# A nanobody against a clostridial RQC P-site tRNA stabilizing factor

Target sequence: MRLDKFLKVSRIIKRRSVANELCDGGRVAVNGRTAKASYKVEVGDNIVVTIGDRVDSFEVLSTVERPGKEAAALMFKKV

Starting nanobody: QVQLQESGGGLVQAGGSLRLSCAASGYTLSKGIPGWYRQAPGKEREFVAAINSLGITKYADSVKGRFTISRDNAKNTVYLQMNSLKPEDTAVYYCAAEPPGPGGKNYWGQGTQVTVSS

Predicted starting complex, target first:
């Protein structure tokens, strides 16, 4: 699953276009390295999102394609 | 074709227990986030519980401590153990699956009736 899609379907980022812009702007790192929107997310990856002064860290638990709202919350854990 | 079959519903007195089962075919439940939802007469379908591929669970606040979701990967089956049942738990209980891949959807079973008498 693409990184921008993962951020959107997991509901970490509400809009896919915003997730894409954050990746292209260098605001998203995977396993300690800045990642492009096309990066292929895998279970166990550590994702760090920086928006202004906020830094949020997540571990990827699942990459199902079309989660409902409650299943989306089970795709990651906040670290 | 994804198919889900719920079973284990019935009539039970308040304080009693039931175990629901959901057997899947055409989809490997351990690869998704299967769950249970319920719908009481005149109400919208509501979330009850879900379990991910790592065994991490989520519950609705109204069932925490009373209901337990689990799965048996060898049987491709997910369970809902319902303890300390209350009349407000009366509903049709639906299993849901979320298959991976581009054609993935929420698939629903036919539902199983749970009736809790006071």
């Amino acid at each position: 699953m693409r990184l921008d899609k993962f951020l959107k379907v997991s509901r970490i980022i509400k809009r896919r276009s915003v997730a894409n812009e954050l990746c292209d702007g260098g605001r998203v790192a995977v396993n300690g390295r800045t990642a492009k929107a096309s990066y292929k997310v895998e279970v166990g990856d550590n994702i760090v999102v920086t928006i202004g002064d906020r830094v949020d860290s997540f571990e990827v638990l699942s990459t199902v394609e079309r989660p409902g709202k409650e299943a989306a919350a089970l795709m990651f854990k906040k670290v | 074709q994804v198919q889900l079959q719920e079973s284990g519903g019935g009539l039970v007195q308040a304080g009693g227990s039931l175990r629901l089962s959901c057997a899947a075919s055409g989809y490997t439940l351990s690869k998704g986030i299967p769950g249970w939802y319920r719908q009481a007469p005149g109400k919208e379908r509501e979330f009850v519980a879900a379990i991910n591929s790592l065994g991490i669970t989520k519950y609705a606040d109204s069932v925490k401590g009373r209901f337990t979701i689990s799965r048996d990967n060898a049987k491709n089956t997910v369970y809902l153990q319902m303890n300390s049942l209350k009349p407000e738990d009366t509903a049709v209980y639906y299993c849901a699956a979320e298959p991976p891949g581009p054609g993935g959807k929420n698939y629903w079973g036919q539902g199983t009736q749970v009736t809790v008498s006071s």

The site spans a target loop, Leu61 to Gly68, and the helix that follows. The nanobody starts with CDR3 along the loop, Ile33 of CDR1 between loop and helix, framework Phe47 on the helix, and CDR2 reaching from the helix to target Leu61.

All structures and binding effects here come from computed models of the complex, not from measurement. Numbering is sequential along each chain, not by an antibody scheme. Substitutions are always in the nanobody, and each variant is built on and compared with the best design so far.

## The CDRs across the site

What follows from threonine in place of Lys58 and tyrosine in place of Glu98?

Prediction: Affinity decreases, and the variant has no reliable pose. Lys58 lay against target Glu70 and Leu74, and Glu98 against target Pro67. Threonine may be too short, or tyrosine too bulky.

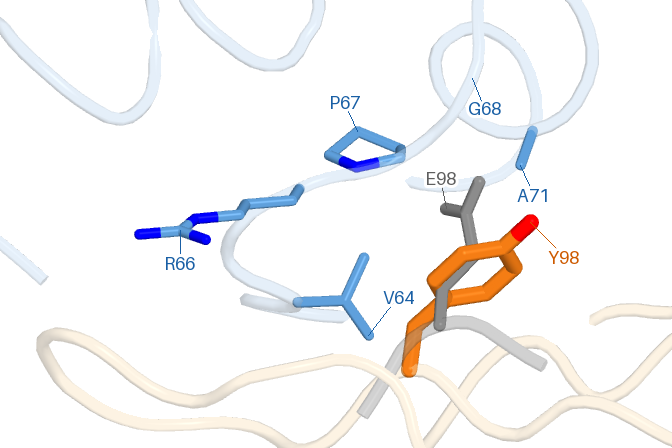
Tyrosine in place of Glu98 near target Arg66, Pro67 and Gly68, with the old side chain gray, the new orange and the target blue. These views use one predicted model apiece and draw its polar contacts as dashes; a bond that most other predictions lack is treated as absent in the text.

How does CDR2 respond to tyrosine in place of Asn52 and arginine in place of Ile56?

Prediction: Affinity falls, with no dependable placement. Asn52 hydrogen-bonded to the backbone of target Leu74, and Ile56 touched target Leu61. Larger side chains may disturb either fit.

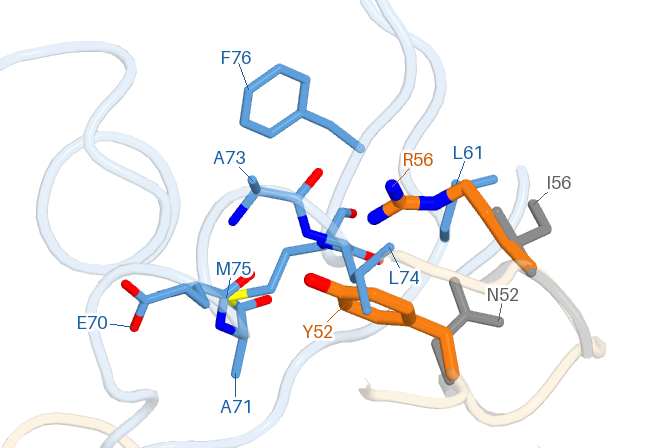
Tyr52 and Arg56, overlaid on the earlier pose, near target Leu61 and Leu74.

What about leucine in place of Gly101 and arginine in place of Asn106, both in CDR3?

Prediction: Affinity decreases and the pose is uncertain. The original residues only grazed target Glu65 and Arg66, respectively, so lost contacts explain little. Arg106 might repel target Arg66.

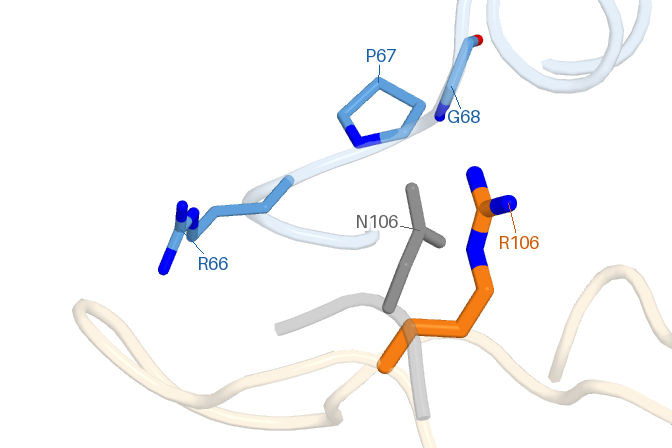
Arginine in place of Asn106 near target Arg66, Pro67 and Gly68.

And arginine in place of Lys31, with tryptophan in place of Leu54?

Prediction: Affinity drops, without a trustworthy pose. Lys31 hardly reached target Val64, while Leu54 rested on target Leu61, where tryptophan may be too large.

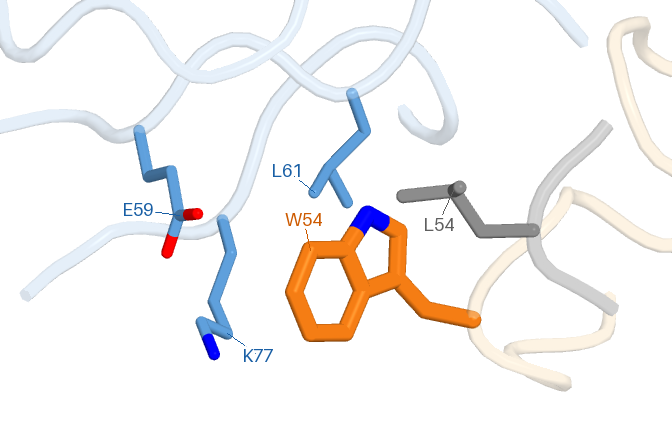
Tryptophan in place of Leu54 near target Glu59, Leu61 and Lys77.

## CDR1, CDR3 and the target loop

What comes of threonine in place of Pro100 and glutamate in place of Gly101?

Prediction: Affinity increases, and both substitutions are kept. Thr100 now brushes target Val64 and Glu65, while position 101 still only skims Glu65. Nearby, nanobody Pro99 gains a backbone hydrogen bond with target Glu65 and rests on target Arg66, and nanobody Pro102 settles against Glu65. The pair probably helps by reshaping CDR3.

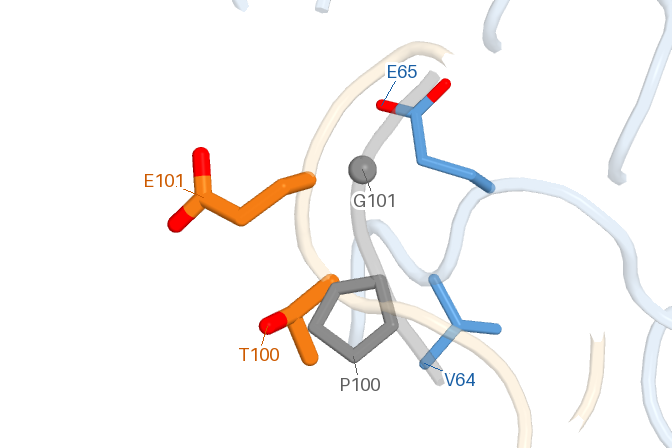
Thr100 and Glu101 beside target Val64 and Glu65.

What happens with aspartate in place of Pro34 and glutamate in place of Lys105?

Prediction: Affinity increases greatly, making this the best design so far. Lys105 scarcely met the like-charged target Arg66; Glu105 lies against it and forms a salt bridge. Position 34 has no steady target contact before or after. Nanobody Glu98 gains a hydrogen bond to the backbone of target Gly68, while Ile33 loses some packing. Either substitution could contribute.

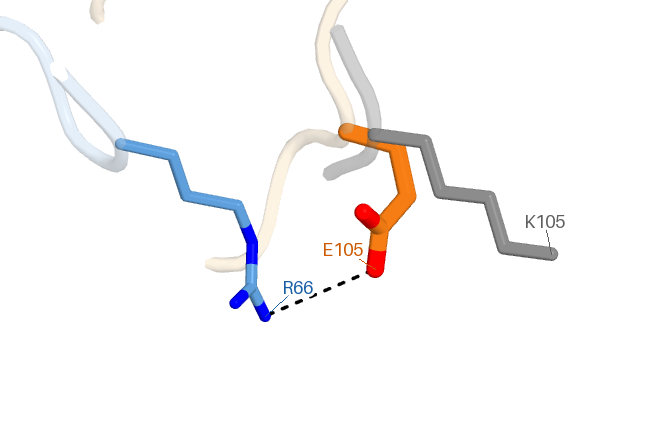
Glutamate in place of Lys105 beside target Arg66.

What is the effect of tryptophan in place of Ile33 and glycine in place of Pro99?

Prediction: A steep decrease in affinity, with no credible pose. Ile33 fitted against hydrophobic target Val64 and Leu74, where tryptophan may lack room. Glycine could also loosen the backbone that bonded to target Glu65.

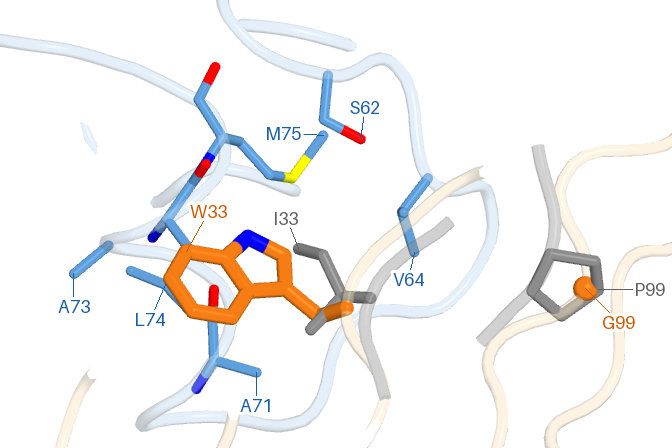
Trp33 and Gly99, overlaid on the earlier pose, with target Val64, Ala71 and Leu74.

How about glutamine in place of Pro99 and threonine in place of Gly104?

Prediction: Affinity decreases. Gln99 keeps the backbone bond with target Glu65, but position 104 loses its backbone bond to target Arg66, and nanobody Gly103 loses its own to Glu65. Branched threonine may distort this turn.

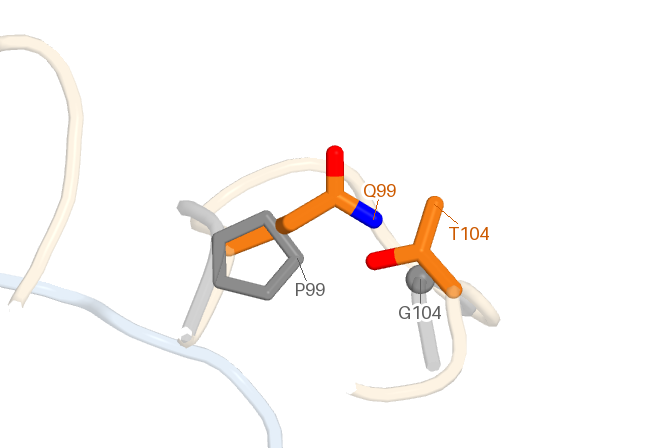
Gln99 and Thr104, with no target residue close enough to draw.

## CDR2 at the target helix, with CDR3

What follows from asparagine in place of Lys58 and glycine in place of Pro99?

Prediction: Affinity declines. Asn58 hydrogen-bonds to the backbone of target Glu70 and still touches target Leu74, but gives up lysine's packing on Glu70 and Ala73. Nanobody Ile56 also loses its packing on Leu74. Gly99 keeps its backbone bond, which points to Trp33 as the likelier cause of the earlier lost pose.

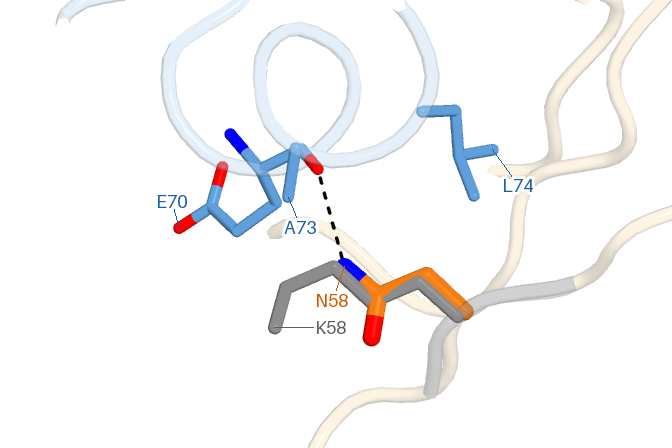
Asparagine in place of Lys58 beside target Glu70, Ala73 and Leu74.

What about aspartate in place of Ile56 and lysine in place of Glu105?

Prediction: Affinity is essentially unchanged, and the best design so far stays. Asp56 loses isoleucine's packing on target Leu74, and Lys105 loses the salt bridge with target Arg66. These losses do not explain the even result. The bridge seems dispensable here, so Asp34 may have mattered in the earlier gain.

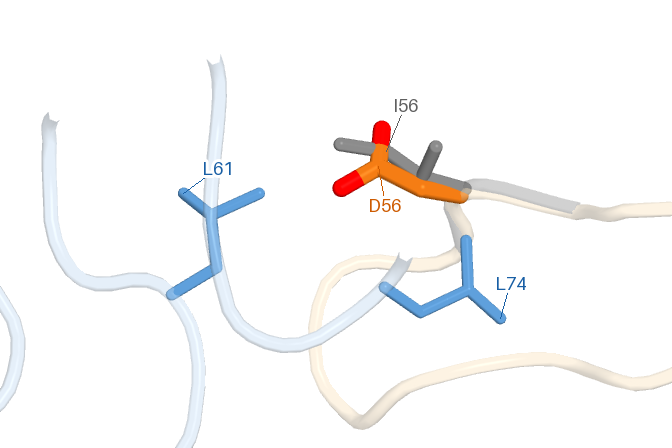
Aspartate in place of Ile56 near target Leu61 and Leu74.

And leucine in place of Asn52, with asparagine in place of Lys58?

Prediction: Affinity falls sharply, and no convincing pose emerges. Both original residues contacted target Leu74. Asn58 allowed a pose before, so suspicion falls on Leu52, whose side chain cannot hydrogen-bond to the target backbone as asparagine's can.

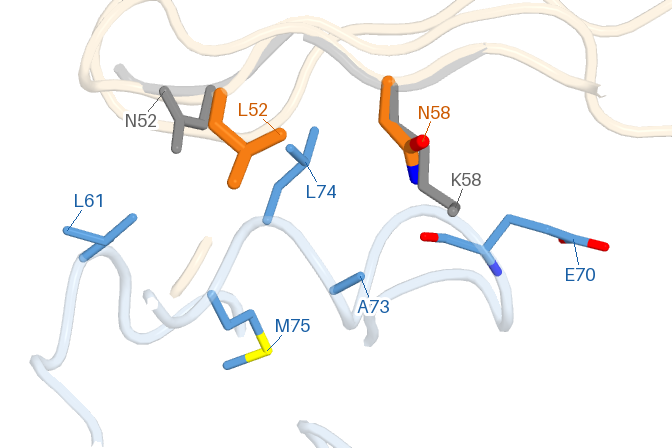
Leu52 and Asn58, overlaid on the earlier pose, near target Glu70, Ala73 and Leu74.

## CDR3 and CDR2 around target Leu61 to Arg66

What comes of lysine in place of Pro99 and arginine in place of Pro102?

Prediction: Affinity decreases greatly, leaving the pose unresolved. Pro99 bonded to target Glu65, and Pro102 only grazed it. Removing both prolines may slacken CDR3, and the added positive charge may suit nearby target Arg66 poorly.

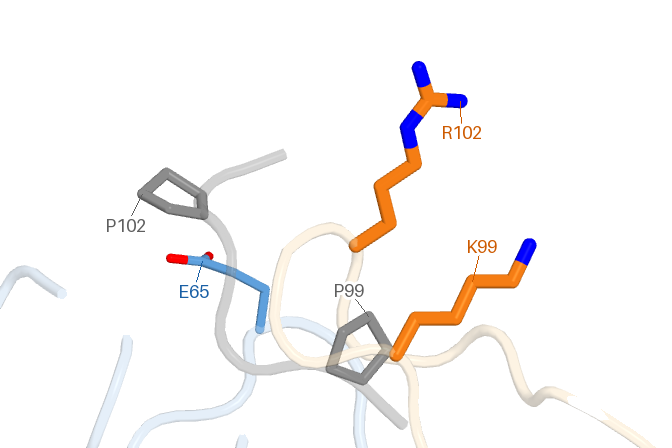
Lys99 and Arg102 near target Glu65.

What happens with phenylalanine in place of Leu54 and leucine in place of Asn106?

Prediction: Affinity drops steeply, with no reliable placement. Leu54 touched target Leu61, and Asn106 had come to hydrogen-bond with the backbone of target Arg66. Leucine's side chain offers no such bond, though this variant alone cannot separate the substitutions.

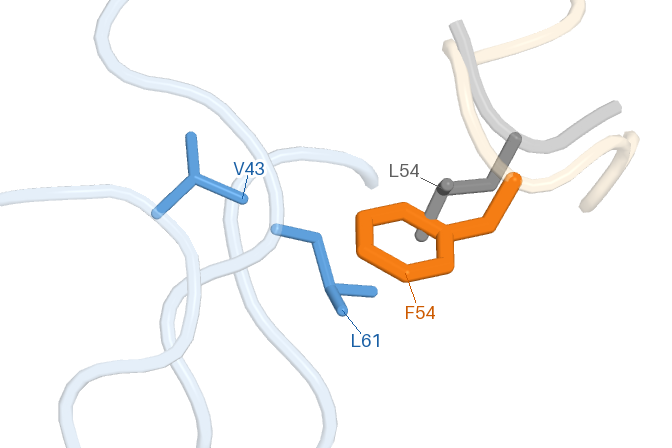
Phenylalanine in place of Leu54 near target Val43 and Leu61.

How about tryptophan in place of Ala50 and leucine in place of Thr100?

Prediction: A large decrease in affinity, and an uncertain pose. Ala50 just reached target Ala71 and Leu74, a gap tryptophan may overfill. Thr100 had settled against target Thr63 and Val64, where leucine may fit differently.

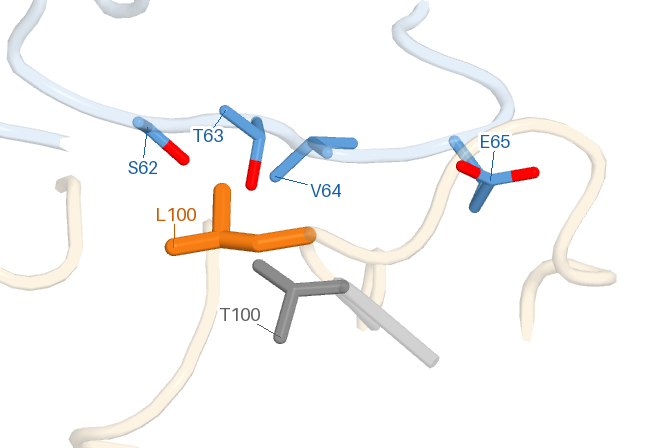
Leucine in place of Thr100, overlaid on the earlier pose, near target Thr63 and Val64.

What follows from phenylalanine in place of Leu54 and alanine in place of Gly104?

Prediction: Affinity increases, and both substitutions carry forward. Phe54 keeps the contact with target Leu61 and extends to Val43, covering more hydrophobic surface. Ala104 preserves the backbone bond to target Arg66 that was lost with threonine. Credit cannot be divided, but Leu106 now looks the likelier problem in the previous Phe54 variant.

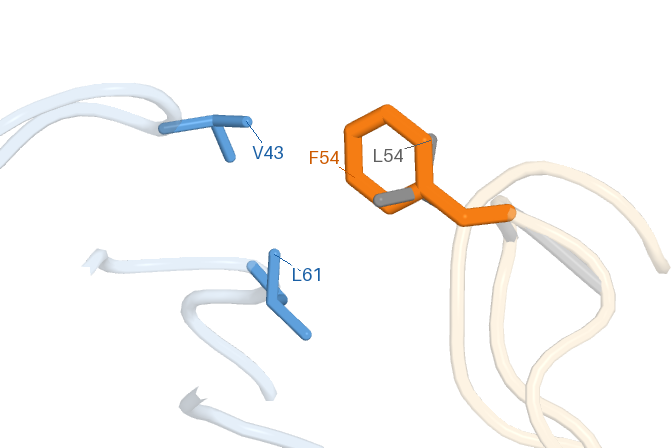
Phenylalanine in place of Leu54 beside target Val43 and Leu61.

What is the effect of serine in place of Gly103 and arginine in place of Asn106?

Prediction: Affinity decreases sharply. Position 103 loses its hydrogen bond to target Glu65, and both position 106 and nanobody Ala104 lose theirs to target Arg66. The turn may depend on glycine's flexibility, asparagine's compact polar group, or both.

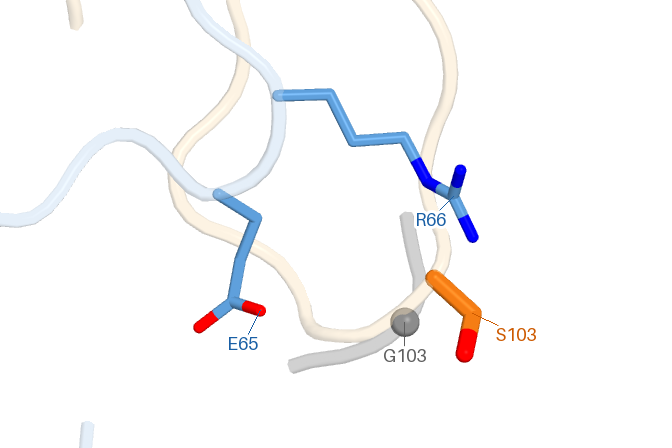
Serine in place of Gly103 near target Glu65 and Arg66.

And tyrosine in place of Phe54, with histidine in place of Pro99?

Prediction: Affinity holds about level, and neither substitution is kept. Tyr54 covers target Val43 and Leu61 as phenylalanine did, and His99 retains the backbone bond with target Glu65. Nanobody Gly103 loses its bond to Glu65 while Pro102 gains packing there, among other shifts that may cancel out.

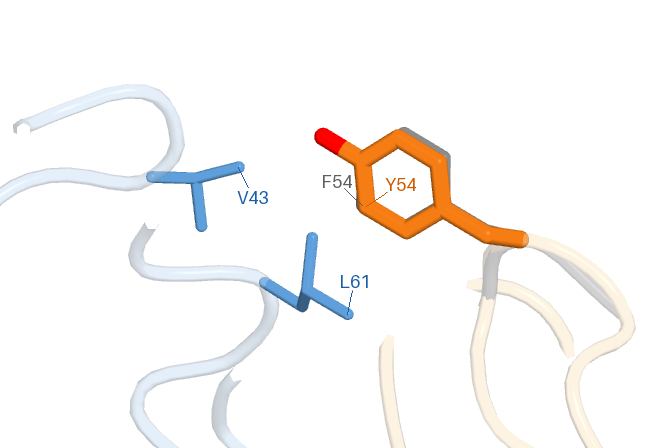
Tyrosine in place of Phe54 beside target Val43 and Leu61.

## The whole interface

The best design overall carries Asp34, Phe54, Thr100, Glu101, Ala104 and Glu105. Its modelled interface is confident, and its predicted affinity is far above the start's.

Final nanobody: QVQLQESGGGLVQAGGSLRLSCAASGYTLSKGIDGWYRQAPGKEREFVAAINSFGITKYADSVKGRFTISRDNAKNTVYLQMNSLKPEDTAVYYCAAEPTEPGAENYWGQGTQVTVSS

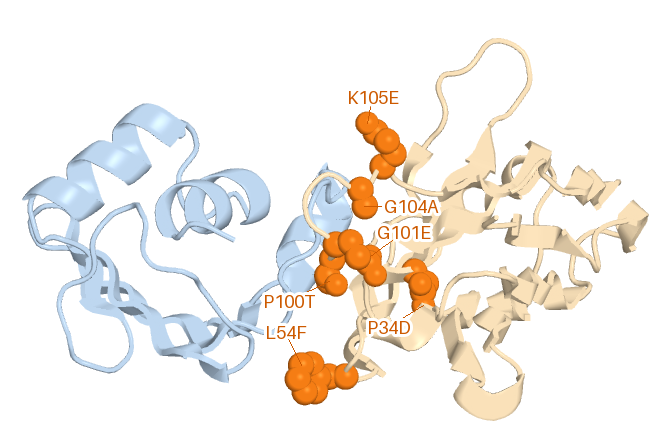
The final complex, with the target pale blue, the nanobody pale orange and the substituted side chains as orange spheres.

Along target Glu65 to Gly68, the predictions favor a CDR3 that hydrogen-bonds largely through backbone atoms. In the nanobody, that means Gly103, a small residue at 104, and polar Glu98 and Asn106. Position 99 keeps its bond with several side chains, and Thr100 packs on target Thr63 and Val64. Glu105 complements target Arg66, though the salt bridge appears optional. Asp34 and Glu101 accompanied predicted gains without firm contacts of their own.

Around target Leu74, the models favor nanobody Ile33 for hydrophobic packing, Asn52 for its hydrogen bond, and long Lys58, which joins Phe47 on target Glu70. A phenylalanine or tyrosine ring at 54 suits target Val43 and Leu61.

As all substitutions came in pairs, the cautions are inferences: the predictions argue against tryptophan at 33, 50 or 54, replacing Asn52 or Asn106, shortening Lys58, and crowding the turn at 103 and 104.